# Mutating an antibody Fv against a Pseudomonas nuclear transport factor 2 family protein

The target is a nuclear transport factor 2 family protein from an unclassified Pseudomonas.

Target sequence: MSNENQTVKSREIALDYLSRVSSGDIDKALELLSSDAKVWFPDKGHMNREELRDILKYAKTCFVDRIALVPYGVTAEGERVAVEVKGDAALKSGAAYDNKYHFLFIVKDGLITDLREYLDTIPAQKAFWS

Starting Fv, with heavy (HC) and light (LC) chains each numbered sequentially: VH: QVQLQQSDAELVKPGASVKISCKASGYAFLFAAIHWAKQKPEQGLEWIGYIRISNGEIKYNEKFKGKATLTADKSSSTAYMQLNSLTSEDSAVYFCKRNNLDHWGQGTTLTVSS VL: DIQMTQSPASLSVSVGETVTITCRASENIEKRLAWYQQKQGKSPQLLVYAAKNLEDGVPSRFSGSGSGTQYSLKINSLQSEDFGSYYCQHIYDDPITFGGGTRLEIK

The predicted pose of the binder on its target:
Amino acid sequence: MSNENQTVKSREIALDYLSRVSSGDIDKALELLSSDAKVWFPDKGHMNREELRDILKYAKTCFVDRIALVPYGVTAEGERVAVEVKGDAALKSGAAYDNKYHFLFIVKDGLITDLREYLDTIPAQKAFWS
Amino acid sequence: QVQLQQSDAELVKPGASVKISCKASGYAFLFAAIHWAKQKPEQGLEWIGYIRISNGEIKYNEKFKGKATLTADKSSSTAYMQLNSLTSEDSAVYFCKRNNLDHWGQGTTLTVSS
Amino acid sequence: DIQMTQSPASLSVSVGETVTITCRASENIEKRLAWYQQKQGKSPQLLVYAAKNLEDGVPSRFSGSGSGTQYSLKINSLQSEDFGSYYCQHIYDDPITFGGGTRLEIK
Repeated sequence: MSNENQTVKSREIALDYLSRVSSGDIDKALELLSSDAKVWFPDKGHMNREELRDILKYAKTCFVDRIALVPYGVTAEGERVAVEVKGDAALKSGAAYDNKYHFLFIVKDGLITDLREYLDTIPAQKAFWS
Repeated sequence: QVQLQQSDAELVKPGASVKISCKASGYAFLFAAIHWAKQKPEQGLEWIGYIRISNGEIKYNEKFKGKATLTADKSSSTAYMQLNSLTSEDSAVYFCKRNNLDHWGQGTTLTVSS
Repeated sequence: DIQMTQSPASLSVSVGETVTITCRASENIEKRLAWYQQKQGKSPQLLVYAAKNLEDGVPSRFSGSGSGTQYSLKINSLQSEDFGSYYCQHIYDDPITFGGGTRLEIK
């Protein structure tokens, strides 16, 4: 049985996370994660919430201003939320960064317990890790 | 607080080798590249190369191939640069830095003297 | 390799003067240029990124400009803390290279 209240809450938390990251409010974005949250990137593997904090804070320093993260598709059922996102930023390097993301969130007891960030790793490596 | 702490100044003889360390703290070491640069008075800054920590990829400025060897130890969050076959031309301050535009270490002065 | 030609090599000026330092790239670097300030005995500090944008905490008397192969750093109303060395750097392609530097000295 799907829980419509659970689905609405899960969706709201996932979108709120993306909004906080896009605004540069990294510490507040991570308040939406449980302390034992599992995070995953295709090129970095599994990591914890504090390692994600380090990555996001570093990435923020690479932007002239901020990254625009604009959802363009949301699929949610119960605890699971999948969000298609377009990201765009001007970089301090002088390059433009753009990417497309697919985020998978698992939300339990009002907190994100699992976050999987799928993206094109080549533009990200060029933008942040060179 | 991001910090790159380099090893102390070195005084060495011609023909020797030296290994300069760059210990990282305050960020996820695995996810960055460590760049190295040489600075001589009156000659400015020269890029030596980088090591990308996650996969061990190394690129050298052609000028420094054979002179410099870049390594890293993930468990200690430390990058290293070894300089071989030292001459007086290698006397300089050497910097490590995180990625292209980011934090610099404090520098390590190398003096090669007989 | 992209060559960065920086001028002047040194400059003696008084507090309150305006100075301009130039950096020429041997090919178009598409504004992928940074300016650094280095005080004696210290590591370089980022002043300007992407040719024109000031790093946080950098006084507004500094400004960067340029495109293509020609870039400039301007310091209006020079202050005593502005003396030191200045370097441009491109990050357009490997190897990244620096200008030869400009030593800014008090007259």

All structures here are computed rather than measured, so every effect on binding is a prediction.

## Mutant 1: LC Glu30Ile

With LC Glu30Ile, predicted binding is essentially unchanged. The glutamate, in CDR-L1, only grazes target Gly94, and the isoleucine makes no consistent contact. The position probably lies too far out for a swap from charged to hydrophobic to matter. The starting design remains the running best.

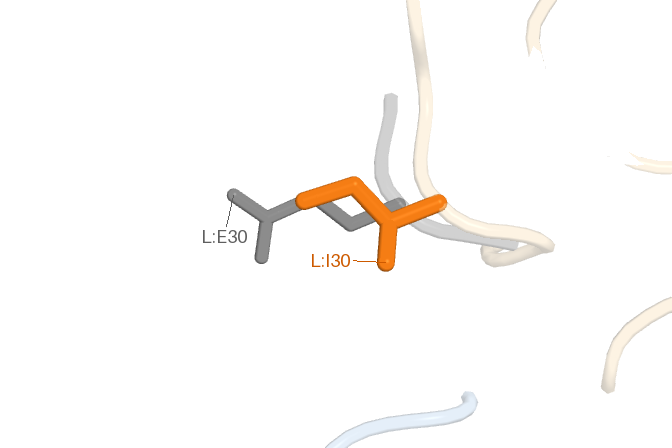
LC Glu30Ile, with the old side chain gray and the new one orange; target residues are blue in the close-ups, but none is near enough to be drawn here. The close-ups each come from a single predicted structure, whose polar contacts are dashed; only those that persist from model to model count as bonds in the text.

## Mutant 2: HC Ala28Tyr/LC Tyr49Met

HC Ala28Tyr/LC Tyr49Met is a far poorer predicted binder. In the running best, HC Ala28 of CDR-H1 just brushes target Asp54, while the framework residue LC Tyr49 lies against target Val64 and Lys92. The mutant cannot be placed on the target reliably, so its contacts are unknown. A large ring might crowd the helix carrying target Asp54, or methionine might be a poor substitute for a flat aromatic surface. Neither mutation is kept.

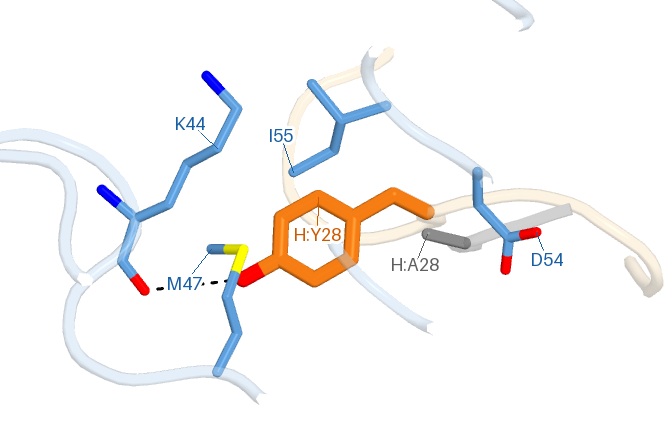
HC Ala28Tyr, shown with target Lys44, Met47, Asp54 and Ile55.

## Mutant 3: LC Ile91Val

LC Ile91Val is computed to be favorable. This CDR-L3 residue rests against target Ser93 both before and after, so the contacts do not explain the gain. Valine keeps the beta branch with one carbon fewer, which may fit more comfortably against the target loop. This mutant becomes the running best.

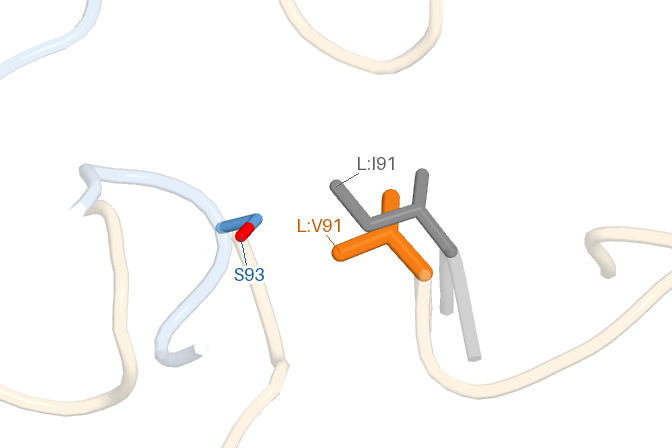
LC Ile91Val beside target Ser93.

## Mutant 4: HC Phe31Leu/LC Tyr49Phe

The calculation finds little difference between HC Phe31Leu/LC Tyr49Phe and the running best. In CDR-H1, HC Phe31 touches target Lys44 and Trp129. Leucine keeps Trp129 but trades Lys44 for Asp54, Ile55 and Tyr58 on the target helix. Its neighbors also settle onto that helix, HC Ala28 against target Asp54 and HC Ala32 against target Tyr58.

LC Phe49 retains the tyrosine's contact with target Lys92 and also reaches Val64, suggesting that the hydroxyl is dispensable. Elsewhere, HC Asn100 loses a hydrogen bond to the backbone of target Ser130. Gains and losses may cancel, and the pair is not carried forward.

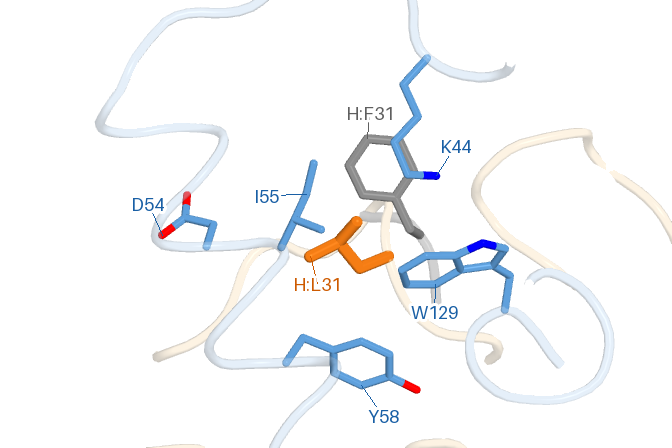
HC Phe31Leu, with the old binder laid onto the new pose, near target Lys44, Asp54, Ile55, Tyr58 and Trp129.

## Mutant 5: HC Asn100Lys/LC Asn53Tyr

HC Asn100Lys/LC Asn53Tyr is predicted to bind better. In CDR-L2, LC Asn53 hardly reaches target Val64, whereas tyrosine lays a broad surface against that hydrophobic side chain. In CDR-H3, HC Asn100 hydrogen-bonds to the backbone of target Ser130, and lysine stays in contact without those bonds.

HC Asn99 also loses its hydrogen bonds to target Tyr58 and the Phe128 backbone, along with its contact with Ser130. Meanwhile, HC Ala28, Ala32 and Arg52 gain contacts with target Asp54, Tyr58 and Trp129, respectively. Better packing plausibly outweighs the lost hydrogen bonds, though the credit cannot be divided between the mutations. Both enter the running best.

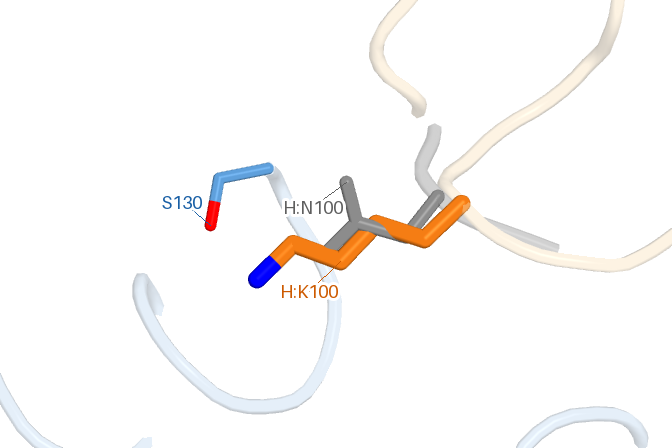
HC Asn100Lys next to target Ser130.

## Mutant 6: HC Leu101Met/LC Tyr49Leu

The calculation strongly disfavors HC Leu101Met/LC Tyr49Leu. Both original residues, HC Leu101 in CDR-H3 and LC Tyr49, lie against target Lys92, and the tyrosine also covers Val64. The mutant yields no trustworthy complex to inspect. A lysine's long aliphatic stem sits well against rings and branched side chains, and altering both neighbors may remove that support. As in mutant 2, loss of the ring at LC 49 is a suspect, but it is not isolated. The running best stands.

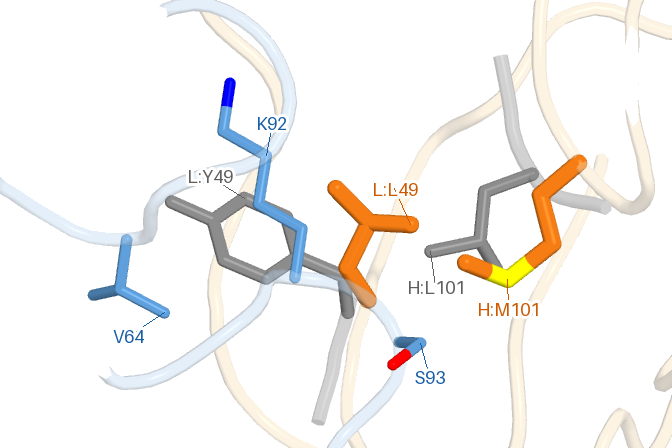
HC Leu101Met/LC Tyr49Leu, shown with target Val64, Lys92 and Ser93.

## Mutant 7: HC Phe31Leu/HC Ser54Tyr

Predicted binding is improved by HC Phe31Leu/HC Ser54Tyr. HC Phe31 contacts target Lys44, Ile55 and Trp129, and leucine again shifts toward the helix, meeting Asp54, Ile55 and Tyr58 while holding Trp129. In CDR-H2, HC Ser54 makes only glancing contact with target Lys44. Tyrosine is long enough to lean on target Trp129 and hydrogen-bond to Gln125, using both its ring and its polar character.

Since HC Leu31 brought no net gain in mutant 4, the tyrosine is the likelier contributor, although that mutant had a different partner and background. Both mutations are carried into the running best.

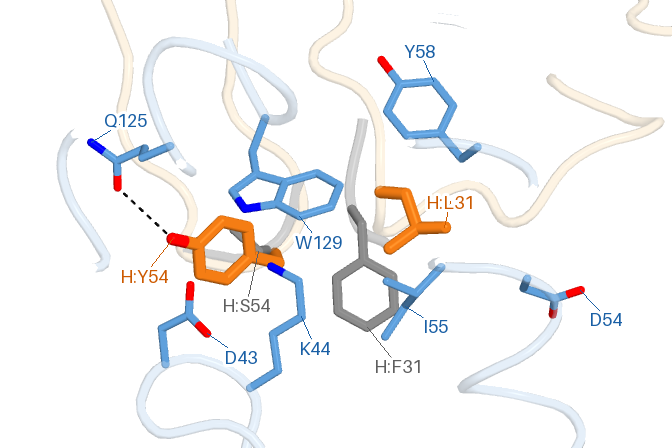
HC Phe31Leu/HC Ser54Tyr among target Asp43, Lys44, Asp54, Ile55, Tyr58, Gln125 and Trp129.

## Mutant 8: HC Leu101Trp

HC Leu101Trp is a poorer predicted binder. Tryptophan preserves the leucine's contact with target Lys92 and extends to Ser93, so no lost contact accounts for the result. The rigid indole may simply be too bulky to sit comfortably beside this loop. Leucine stays in the running best.

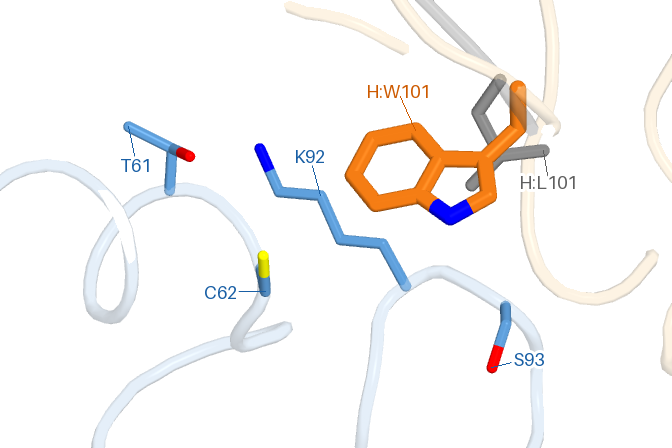
HC Leu101Trp, with target Thr61, Cys62, Lys92 and Ser93.

## Mutant 9: HC Ala28Asp/HC Ala33Val

HC Ala28Asp/HC Ala33Val is computed to be unfavorable. HC Asp28 keeps the alanine's contact with target Asp54 but brings a negative charge close to both Asp54 and Glu51, where repulsion is expected. HC Ala33, also in CDR-H1, touches target Ser130, and the larger valine reaches Trp129 as well.

Around them, HC Leu31 and Ala32 lose target Tyr58, and HC His35 loses its hydrogen bond to the Ser130 backbone. HC Tyr54 gains a hydrogen bond to target Asp43 and contact with Lys44, evidently not enough to compensate. Repulsion, added bulk or both may be displacing CDR-H1. Neither mutation is retained.

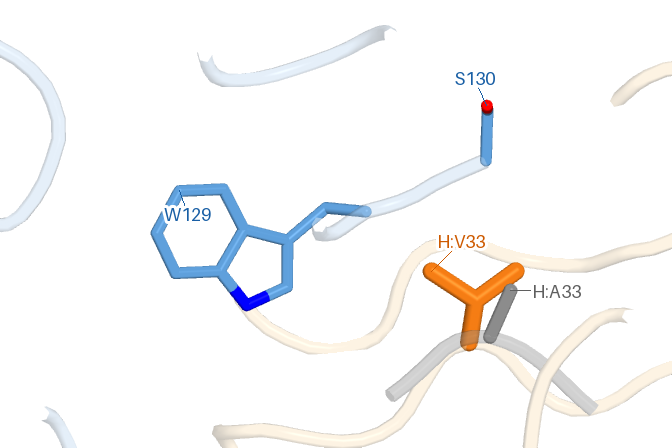
HC Ala33Val beside target Trp129 and Ser130.

## Mutant 10: HC Ala28Asp/LC Arg32Leu

HC Ala28Asp/LC Arg32Leu is predicted to bind much worse. The aspartate again replaces a neutral contact with a like charge beside target Asp54. In CDR-L1, LC Arg32 lies along target Ser93, Gly94 and Ala95, and leucine touches the same stretch. A long, polar-tipped arginine may suit this backbone-rich surface better, but the contacts show no such difference. The recurring charge conflict is the only visible defect, and its share of the loss is uncertain. The running best is unchanged.

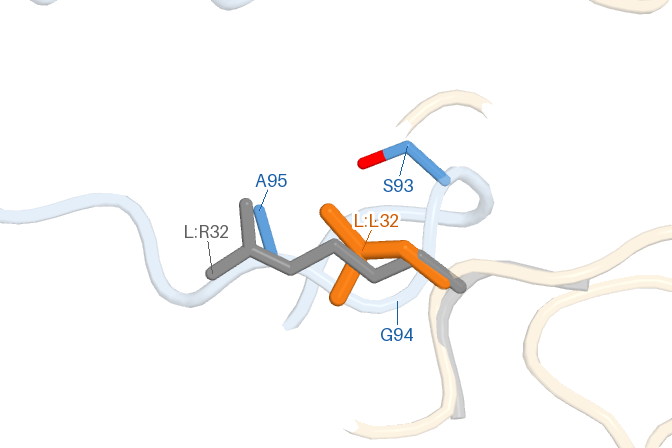
LC Arg32Leu against target Ser93, Gly94 and Ala95.

## Mutant 11: LC Arg32Gly/LC Tyr53Asp

With LC Arg32Gly/LC Tyr53Asp, predicted binding is reduced. Where arginine covers target Ser93 through Ala95, glycine only skims Ser93 and Gly94. Aspartate likewise gives up most of the tyrosine's contact with target Val64 and offers a charge to a hydrophobic residue. Both mutations strip away packing surface, which probably explains the loss, and both are dropped.

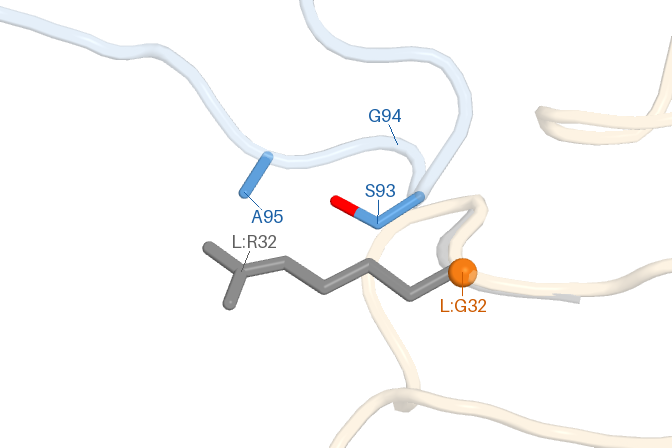
LC Arg32Gly, shown with target Ser93, Gly94 and Ala95.

## Mutant 12: HC Tyr50Gln/LC Tyr49Asp

HC Tyr50Gln/LC Tyr49Asp is heavily disfavored by the calculation. HC Tyr50, in CDR-H2, is only marginally in contact with target Ser130, while LC Tyr49 rests against target Lys92. Aspartate could in principle pair with that lysine, but no dependable binding pose emerges.

Methionine, leucine and aspartate at LC 49 all accompany a large predicted loss, whereas phenylalanine is tolerated. This points to a need for the ring, though each comes with a second mutation. The running best keeps both tyrosines.

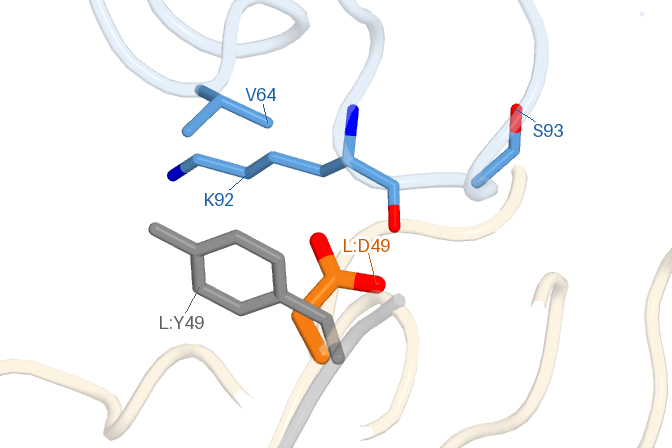
LC Tyr49Asp, with the mutant laid onto the earlier design's pose, near target Val64, Lys92 and Ser93.

## Mutant 13: HC Tyr54Lys

HC Tyr54Lys is predicted to bind worse. The tyrosine's hydrogen bond to target Gln125 and its contact with Trp129 disappear, and lysine lies instead against target Lys44, itself positively charged. HC Arg52 also loses its packing against target Trp129 and its hydrogen bond to Ser130. This single mutation suggests that the tyrosine both engages the target and steadies its CDR-H2 neighbor. Tyrosine is retained.

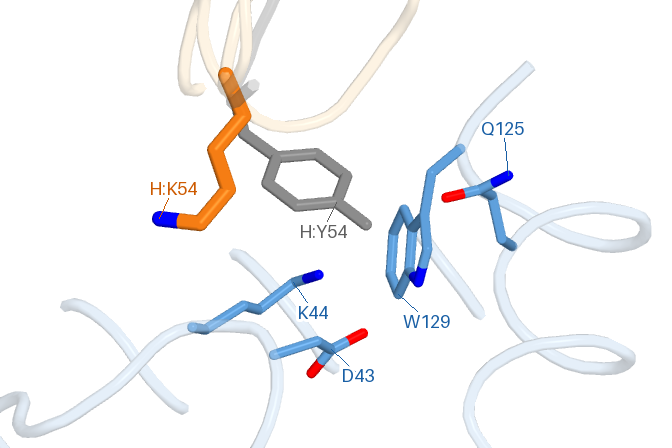
HC Tyr54Lys among target Asp43, Lys44, Gln125 and Trp129.

## Mutant 14: LC Arg32Leu/LC Ala50Tyr

Predicted binding is sharply reduced for LC Arg32Leu/LC Ala50Tyr. In the running best, LC Arg32 covers target Ser93 through Ala95, and LC Ala50 of CDR-L2 forms a main-chain hydrogen bond with the backbone of target Lys92. The mutant's placement is too uncertain to assign contacts. Such a close backbone approach may leave no room for tyrosine, but LC Leu32 also appears in the large loss of mutant 10, so either could be responsible. Neither is kept.

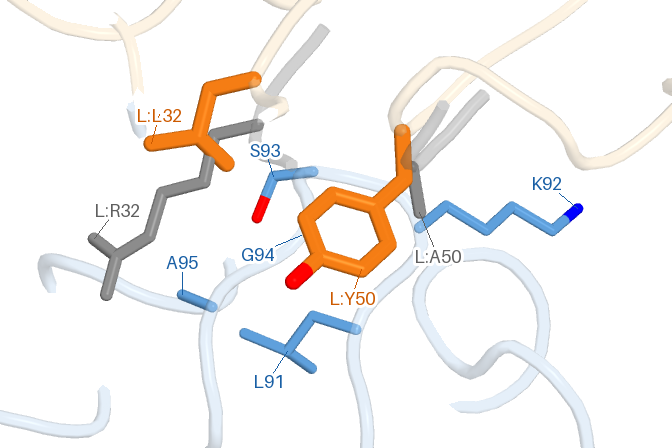
LC Arg32Leu/LC Ala50Tyr, with target Leu91, Lys92, Ser93, Gly94 and Ala95.

## The overall best design

Mutant 7 is the best design, carrying HC Phe31Leu/Ser54Tyr/Asn100Lys and LC Asn53Tyr/Ile91Val. It is a far better predicted binder than the starting Fv, and its interface is modeled with confidence.

Final sequences: VH: QVQLQQSDAELVKPGASVKISCKASGYAFLLAAIHWAKQKPEQGLEWIGYIRIYNGEIKYNEKFKGKATLTADKSSSTAYMQLNSLTSEDSAVYFCKRNKLDHWGQGTTLTVSS VL: DIQMTQSPASLSVSVGETVTITCRASENIEKRLAWYQQKQGKSPQLLVYAAKYLEDGVPSRFSGSGSGTQYSLKINSLQSEDFGSYYCQHVYDDPITFGGGTRLEIK

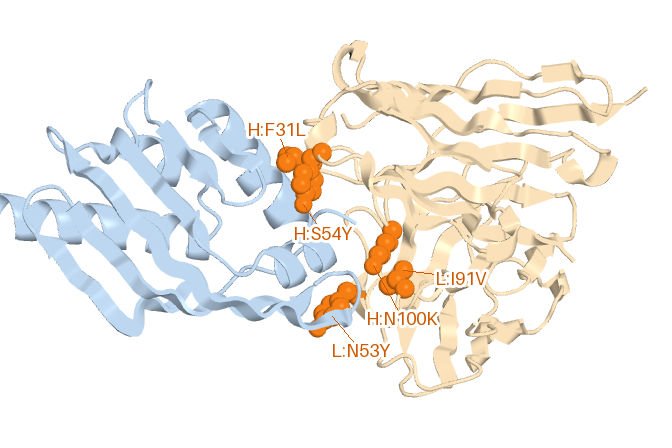
The final complex, with the target pale blue, the binder pale orange and side chains that differ from the start as orange spheres.

## What the predictions favor against this target

Around target Gln125, Trp129 and Ser130, the predictions favor aromatic packing combined with hydrogen bonds. HC Tyr54 and Arg52 supply these, while HC His35 bonds to the Ser130 backbone and HC Ala33 and Lys100 lie alongside. Lysine is disfavored at HC 54.

The target helix bearing Asp54, Ile55 and Tyr58 suits modest, uncharged side chains in CDR-H1: HC Ala28, Leu31 and Ala32. From CDR-H3, HC Arg98 rests against target Tyr58 and HC Asn99 hydrogen-bonds to it in the final model. Negative charge at HC 28, near target Glu51 and Asp54, appears best avoided.

At target Val64 and Lys92 through Ala95, the favored arrangement has aromatic rings at LC 49 and 53, a long arginine at LC 32 and a small alanine at LC 50, though this evidence comes from paired mutations. Single mutations warn against excess bulk here: valine is predicted to bind better than isoleucine at LC 91, and leucine better than tryptophan at HC 101.